Biochemist: This site on the DUF6291 domain-containing protein from Bacillota mixes greasy methionine, leucine and aromatic side chains with a histidine and charges of both signs. How does a minibinder cover the oily surface while accommodating the polar groups?

The target sequence is: MNRKKSFILYHDYRQHLELLSDEEKGKLLMALFEYSEDGVIPDFDGMLKMAFSFIKAQIDRDAAKYAAVCEKNRENIQRRWKKEDAEA

The 72-residue starting binder is: QELYEYYVPPRSKGGKRSLDFYIRASDPKEAKLLASMARSAARRALEADDSDEEFEALVEEMQEIIEEFQDQ

Folding the sequences together gives this model.
Amino acid sequence: MNRKKSFILYHDYRQHLELLSDEEKGKLLMALFEYSEDGVIPDFDGMLKMAFSFIKAQIDRDAAKYAAVCEKNRENIQRRWKKEDAEA
Amino acid sequence: QELYEYYVPPRSKGGKRSLDFYIRASDPKEAKLLASMARSAARRALEADDSDEEFEALVEEMQEIIEEFQDQ
């Protein structure tokens, strides 16, 4: 199953990120890209690890929902093809 | 070492789902971040029209994250 080529940053993250320094915001953002693209888990601690853990969980949830939609679409397509075959 | 207790109010999507946390952290700033992120995740899950299974998975994962940061 292919990873999505994007991930969602929700607007409610803004208030959370405001608790981080500018340096921490930058580290977090790049770590999220590396996680989403390559599955790399950063060596963070403290608030940075906390923010990463929650956003990672949401990235994982969004990816699972996307994968479920893709599987449902594949099943619908196969069901339609089988019906068309039986009618031929 | 300071203990902070925080509840996320029950969501009222039909009044059937609730989500309560106990948050204990030694750093007030960490507790604030944890509570705000948990609250936002719960609100987003309510709006996402999740199945019961998806909602329970969210709760379980949020509790696991919270527990990780309470072992100081």
């Amino acid at each position: 199953m292919n990873r999505k080529k994007s991930f969602i940053l929700y607007h409610d993250y803004r208030q959370h990120l405001e608790l981080l320094s500018d340096e921490e915001k930058g580290k977090l953002l790049m770590a999220l890209f590396e996680y989403s693209e390559d599955g790399v888990i950063p060596d963070f601690d403290g608030m940075l690890k906390m923010a990463f853990s929650f956003i990672k969980a949401q990235i994982d949830r969004d990816a699972a929902k996307y994968a479920a939609v893709c599987e449902k679409n594949r099943e619908n397509i196969q069901r339609r093809w089988k019906k068309e075959d039986a009618e031929a | 070492q300071e203990l902070y207790e925080y509840y996320v109010p029950p969501r009222s999507k039909g009044g059937k789902r609730s989500l309560d946390f106990y948050i204990r952290a030694s750093d007030p700033k960490e507790a604030k971040l944890l509570a705000s992120m948990a609250r936002s995740a719960a609100r987003r899950a309510l709006e996402a029209d999740d199945s019961d299974e998806e909602f329970e998975a969210l709760v379980e994962e949020m509790q696991e994250i919270i527990e990780e940061f309470q072992d100081q």

Structural biologist: The structures and binding outcomes here are all computed estimates that only experiments could confirm. At the start, the binder's first helix lays L33, L34, M37 and A38 across a patch that includes target H16, M47, M50 and F54. Its second helix runs past target K49, S53 and R61.

Biochemist: Taking that as the working design, what does L33Y+S36I do?

Structural biologist: It ranks lower, so neither change stays. Binder Y33 keeps leucine's contacts and adds a hydrogen bond to the backbone of target H16, while I36 replaces serine's hydrogen bond to H16 with packing. The added bulk may fit poorly around that histidine.

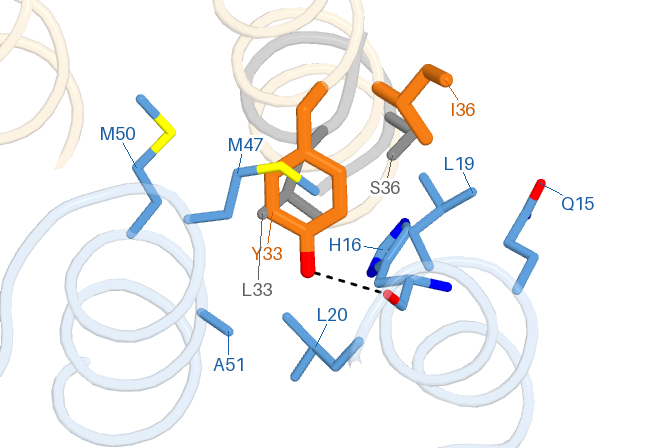
L33Y+S36I near target H16, L19, M47 and M50, with old side chains gray, new ones orange and target residues blue. The close-ups each come from a single predicted structure, whose polar contacts are dashed; only those that persist from model to model count as bonds in the text.

Biochemist: What about S36A+L58I?

Structural biologist: Predicted binding is improved, and this becomes the working design. Alanine lacks the hydroxyl but rests against target H16, with a backbone hydrogen bond to it. On the second helix, I58 meets target R61 as leucine does. A compact side chain may suit H16, though either change could be responsible.

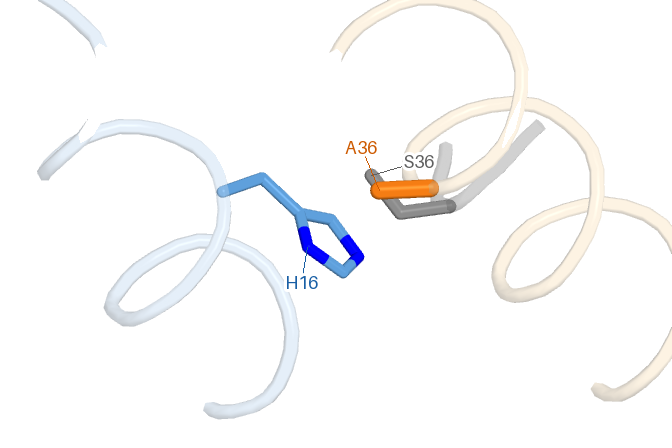
S36A beside target H16.

Biochemist: How does Q1S+E30A+R43E compare?

Structural biologist: Predicted binding is essentially unchanged, and the working design stands. Binder position 1 stays off the target. In the first helix, A30 only grazes target M47 and M50, where glutamate packs, and E43 forfeits arginine's salt bridge to target D12. Those contacts seem dispensable in this combination.

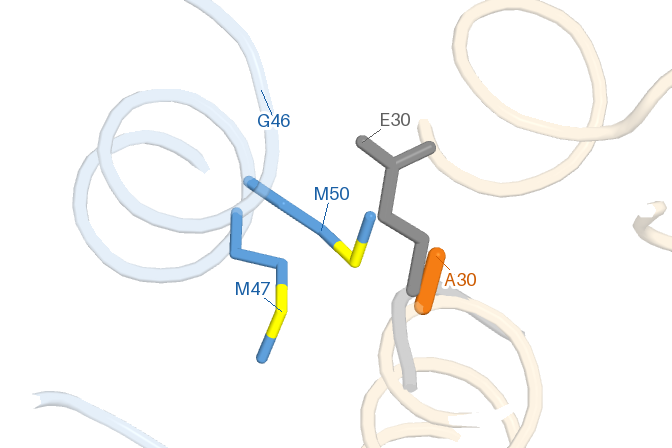
E30A near target G46, M47 and M50.

Biochemist: And A36I+A38S+I65A?

Structural biologist: That ranks lower and is dropped. I36 adds contact with target Q15, but polar S38 scarcely reaches target F54, and A65 on the second helix keeps F54 while losing target S53. Thinner hydrophobic cover around the phenyl ring is a plausible cost.

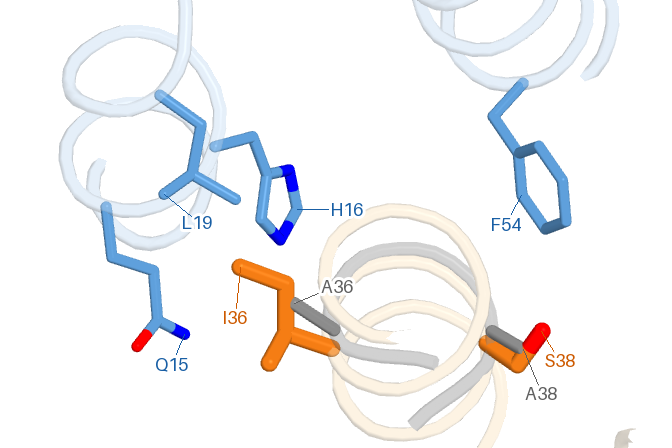
A36I+A38S with target Q15, H16, L19 and F54.

Biochemist: What happens with M37Y+A45Q?

Structural biologist: It ranks far lower and is discarded. Binder M37 normally nestles among target Y13, H16 and F54, while A45 has no lasting contact. The variant cannot be placed reliably, so I can only suspect that a rigid tyrosine fits poorly where flexible methionine sits.

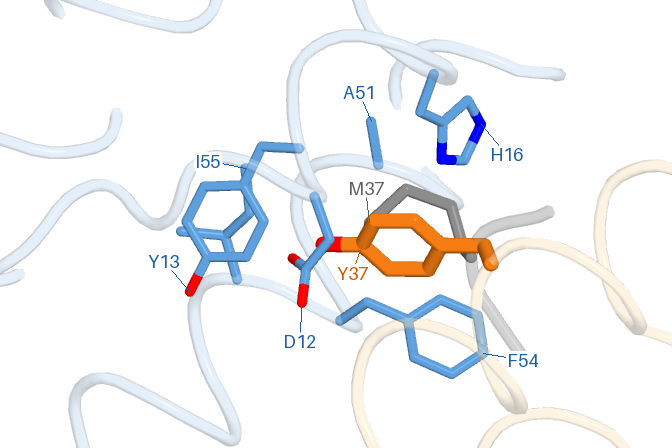
M37Y among target Y13, H16, F54 and I55.

Biochemist: Suppose the binder takes L19H+L46G+I58V?

Structural biologist: This ranks higher, and all three changes carry forward. Binder positions 19, on a strand, and 46, on the first helix, remain off the interface, and the smaller V58 still meets target R61. Elsewhere, binder M37 gains target A51 and binder M62 gains target F54, while other contacts lapse. The helices may settle differently, but no single change earns the credit.

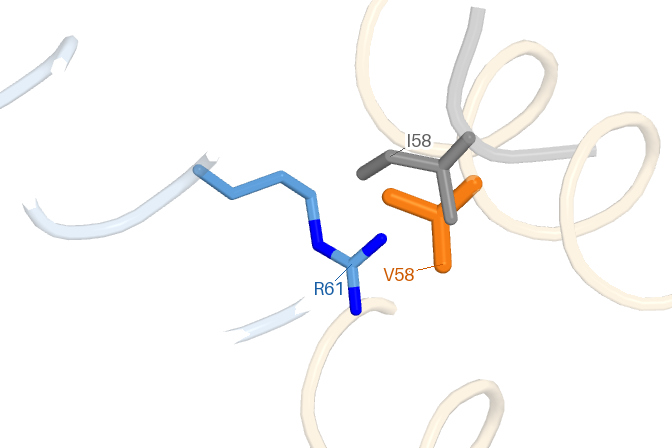
I58V beside target R61.

Biochemist: Where does V58W+E61F+I65Q land?

Structural biologist: Lower than the working design, which stays. Both aromatics spread over target F54 and A57, but binder E61's salt bridge to target R61 disappears. Q65 loses F54, as do binder L34 and A38. The new rings may displace existing packing more than they add to it.

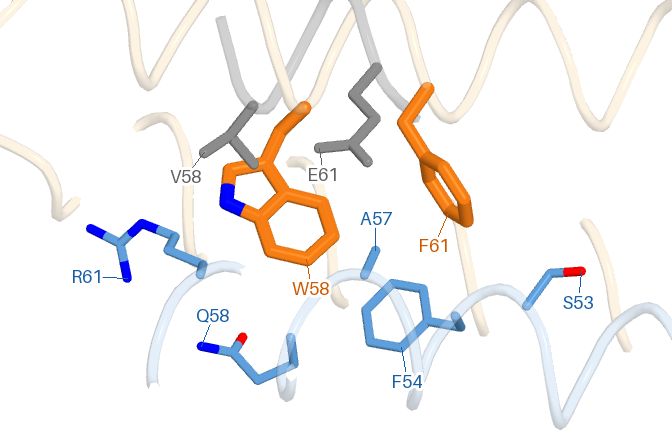
V58W+E61F with target S53, F54, A57, Q58 and R61.

Biochemist: What does E2H+A36S+D71E give?

Structural biologist: About the same rank, so nothing is adopted. S36 adds a side-chain hydrogen bond to target H16 alongside the backbone one, and binder positions 2 and 71 stay clear of the target. Serine and alanine both appear acceptable here.

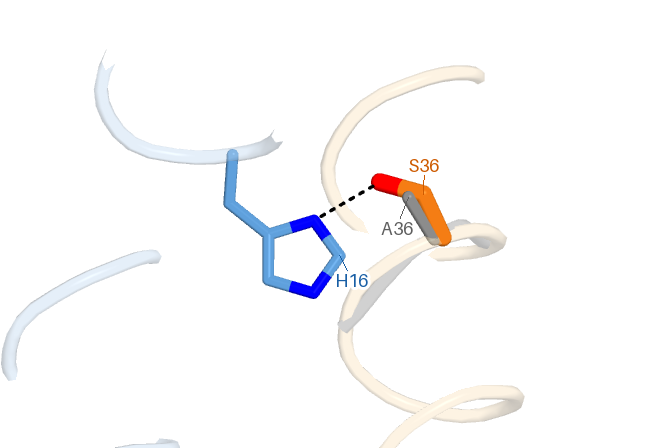
A36S beside target H16.

Biochemist: And if the step is K29F+E30M+S40L?

Structural biologist: Predicted binding is sharply reduced, and the set is rejected. In the working design, K29 brushes target M47, E30 lies against target M47 and M50, and S40 hydrogen-bonds to target H16. Leucine cannot supply that hydroxyl, which may matter, but the variant has no trustworthy bound arrangement to inspect.

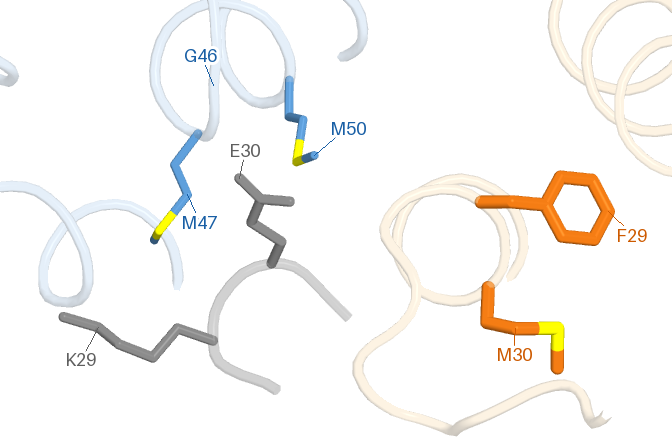
K29F+E30M laid onto the earlier design's pose, near target G46, M47 and M50.

Biochemist: How about A38V+V58Y?

Structural biologist: The pair ranks lower and is left behind. V38 retains target F54, and Y58 keeps target R61 while adding A57 and a hydrogen bond to Q58. However, binder E61 loses its salt bridge to R61, so the larger side chains may disturb their neighbours.

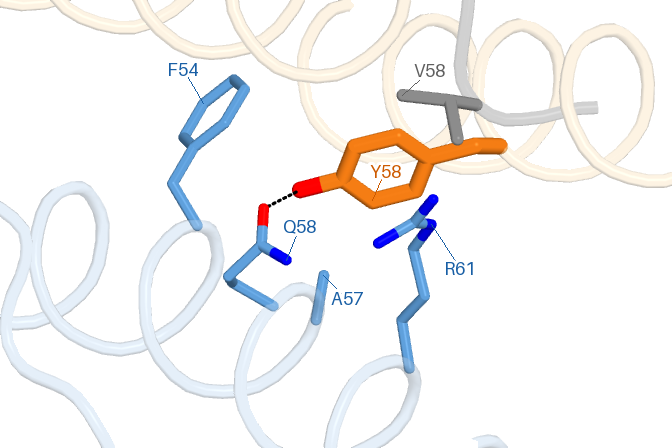
V58Y with target F54, A57, Q58 and R61.

Biochemist: What follows from E30A+E61D?

Structural biologist: A large reduction in predicted binding, so both glutamates stay. A30 loses most of the contact with target M47 and M50, while the shorter D61 still pairs with target R61 and touches A57. E30A is tolerated in an earlier combination, which points toward E61D or the pairing, but the contacts don't explain so large a drop.

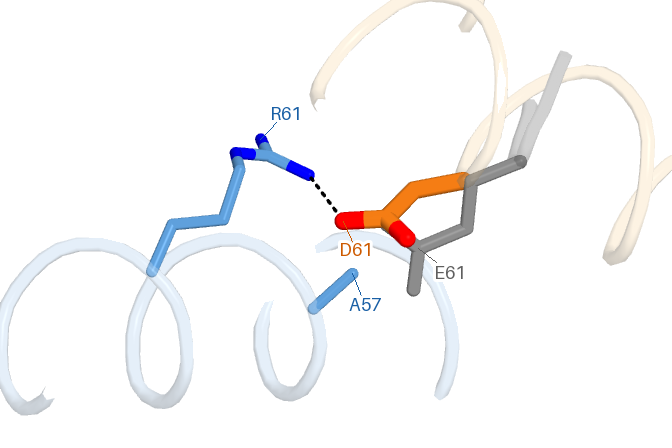
E61D near target A57 and R61.

Biochemist: What of A36S+D50A+V58F?

Structural biologist: It ranks far lower and isn't kept. S36 hydrogen-bonds to target H16 and F58 still meets target R61, but A50, in a binder loop, cannot form aspartate's salt bridge to target K65. Since serine is tolerated earlier, the lost charge or the bulky ring seems the likelier cause.

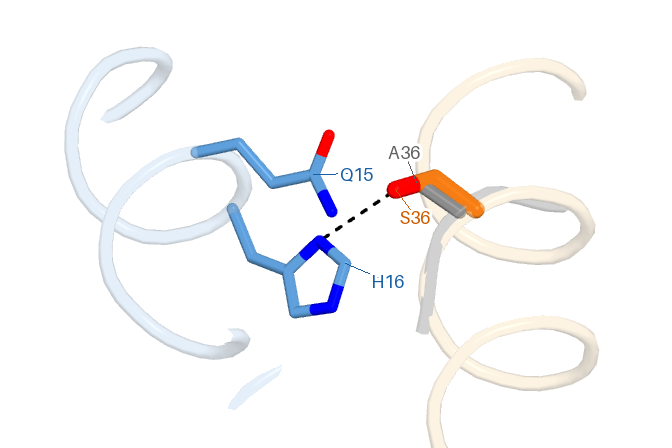
A36S near target Q15 and H16.

Biochemist: And A41L+D50V?

Structural biologist: Predicted binding is again greatly reduced, leaving the working design in place. Binder A41 lightly touches target R61, yet the longer leucine finds no steady partner. V50 gives up the bridge to target K65. Both replacements of D50 accompany large losses, suggesting that the acid is useful, though neither isolates it.

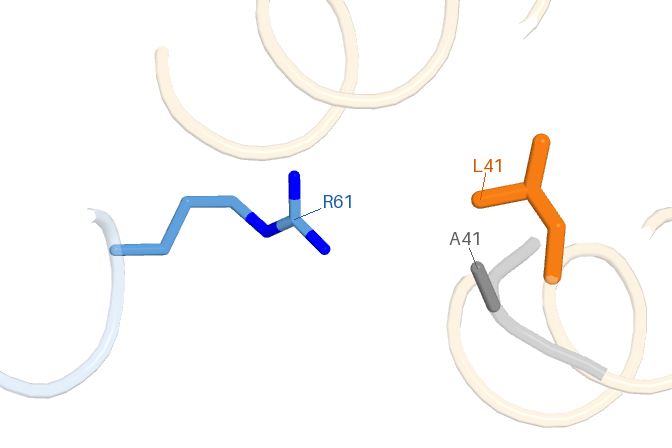
A41L near target R61.

Biochemist: How does K32E+R44H fare?

Structural biologist: It ranks higher and becomes the working design. On the first helix, E32 leans on target L19, where lysine has no steady contact. H44 keeps target Y10, adds Y13 and hydrogen-bonds to D12, giving up arginine's salt bridge to D12 and hydrogen bond to Q58. It also removes a positive charge close to target R61. Aromatic packing and less repulsion could both contribute, as could E32.

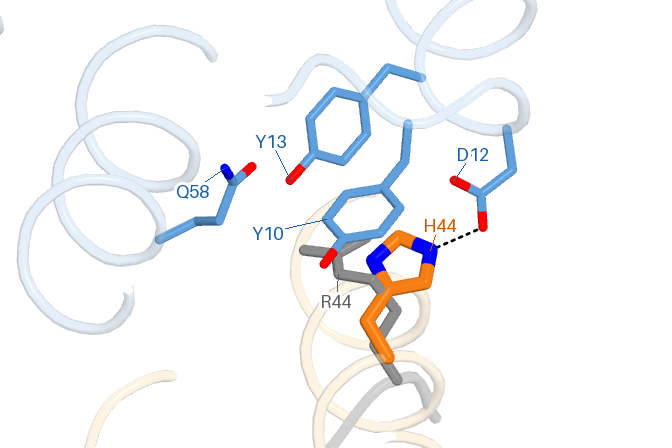
R44H with target Y10, D12, Y13 and Q58.

Biochemist: From there, what about E30N+V58L+F69Y?

Structural biologist: That ranks far lower and is set aside. The original side chains all touch the target: E30 at M47 and M50, V58 at R61, and F69 at K49, M50 and S53. No dependable complex emerges for the variant, so the cause remains open.

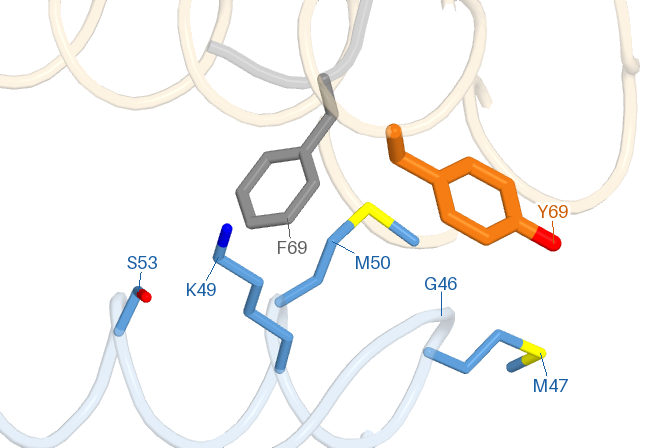
F69Y near target M47, K49, M50 and S53.

Biochemist: What is the effect of E30V+A36H?

Structural biologist: Predicted binding is reduced, so neither is retained. V30 holds target M50 but loses M47. Binder H36 both touches and hydrogen-bonds to target H16, yet, like isoleucine, it may be larger than this position prefers.

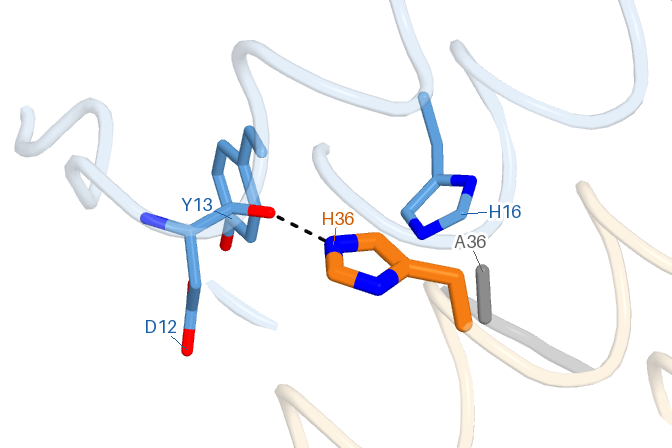
A36H with target D12, Y13 and H16.

Biochemist: And H44W+I66W?

Structural biologist: They rank far lower and are dropped. W44 touches target Y10 and Q58 but loses histidine's contact with Y13 and hydrogen bond to D12. On the second helix, W66 loses even isoleucine's faint contact with target F54. The indole rings may be too large to seat well.

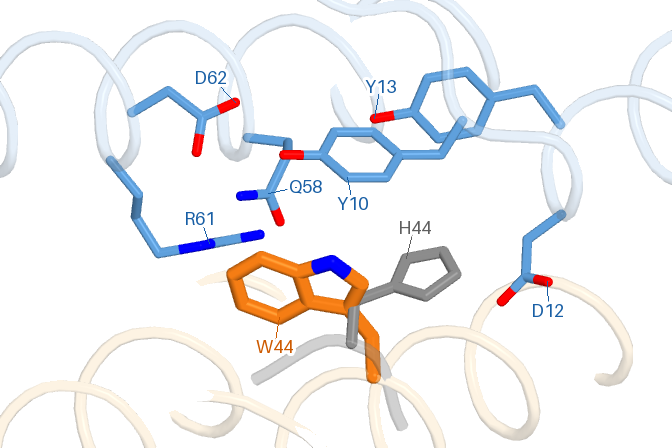
H44W among target Y10, D12, Y13, Q58 and R61.

Biochemist: Where does E30Q+L34F rank?

Structural biologist: Far lower, so the working design holds. Q30 keeps target M50 but loses M47, and F34 meets target M50 and F54 just as leucine does. The ring may be an awkward shape there, but these modest contact differences don't account for the size of the loss.

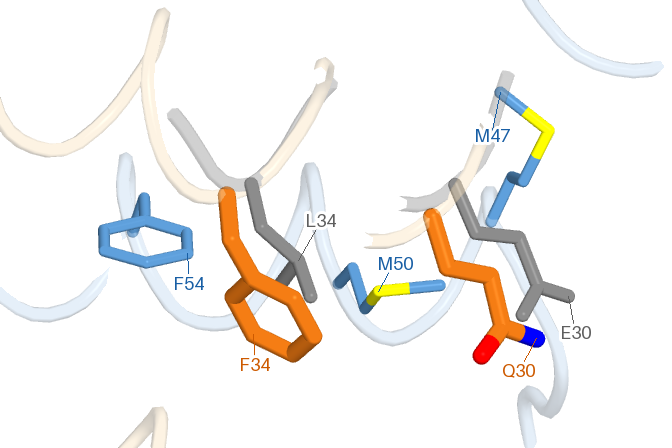
E30Q+L34F with target M47, M50 and F54.

Biochemist: What does E56D+Q70S do?

Structural biologist: Predicted binding is improved, and both changes are kept. Neither second-helix position has a steady target contact before or after. Binder D50 regains its salt bridge to target K65, which lapses with K32E+R44H. The effect may be indirect, as the changed residues' own contacts offer no explanation.

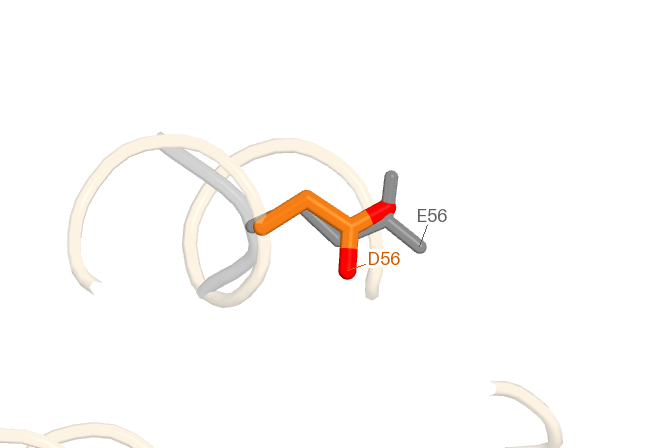
E56D, with no target residue close enough to be drawn.

Biochemist: Which design comes out best overall?

Structural biologist: This one, which ranks far higher than the start and has a confidently predicted interface. It carries L19H+K32E+S36A+R44H+L46G+E56D+L58V+Q70S.

Its sequence is: QELYEYYVPPRSKGGKRSHDFYIRASDPKEAELLAAMARSAARHAGEADDSDEEFDAVVEEMQEIIEEFSDQ

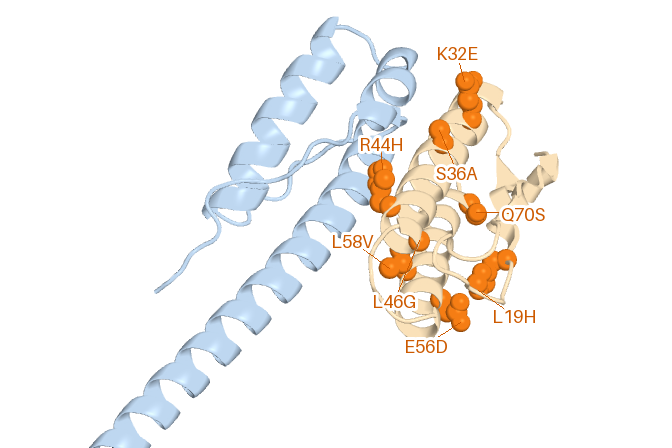
The final complex, with the target pale blue, the binder pale orange and side chains that differ from the start as orange spheres.

Biochemist: So what does this target want from a binder?

Structural biologist: The predictions favor a closely fitted hydrophobic centre. Binder L33, L34 and F69 cover target M50, with E30 alongside, while L34, flexible M37, small A38, M62 and I65 surround target F54. Beside target H16, they favor alanine or serine at binder position 36 and retaining the hydrogen-bonding S40.

Around that centre, the favored arrangement has binder H44 against target Y10, Y13 and D12, and binder E32 against target L19. Compact V58 and acidic E61 face target R61, and the loop's D50 faces target K65.

The combinations to avoid put aromatic rings at binder positions 33, 34, 37 or 58, enlarge 36 or 38, place tryptophan at 44, or replace D50 or E61. Because the changes come in groups, each preference is an inference, but extra bulk and extra contacts repeatedly fail to improve predicted binding.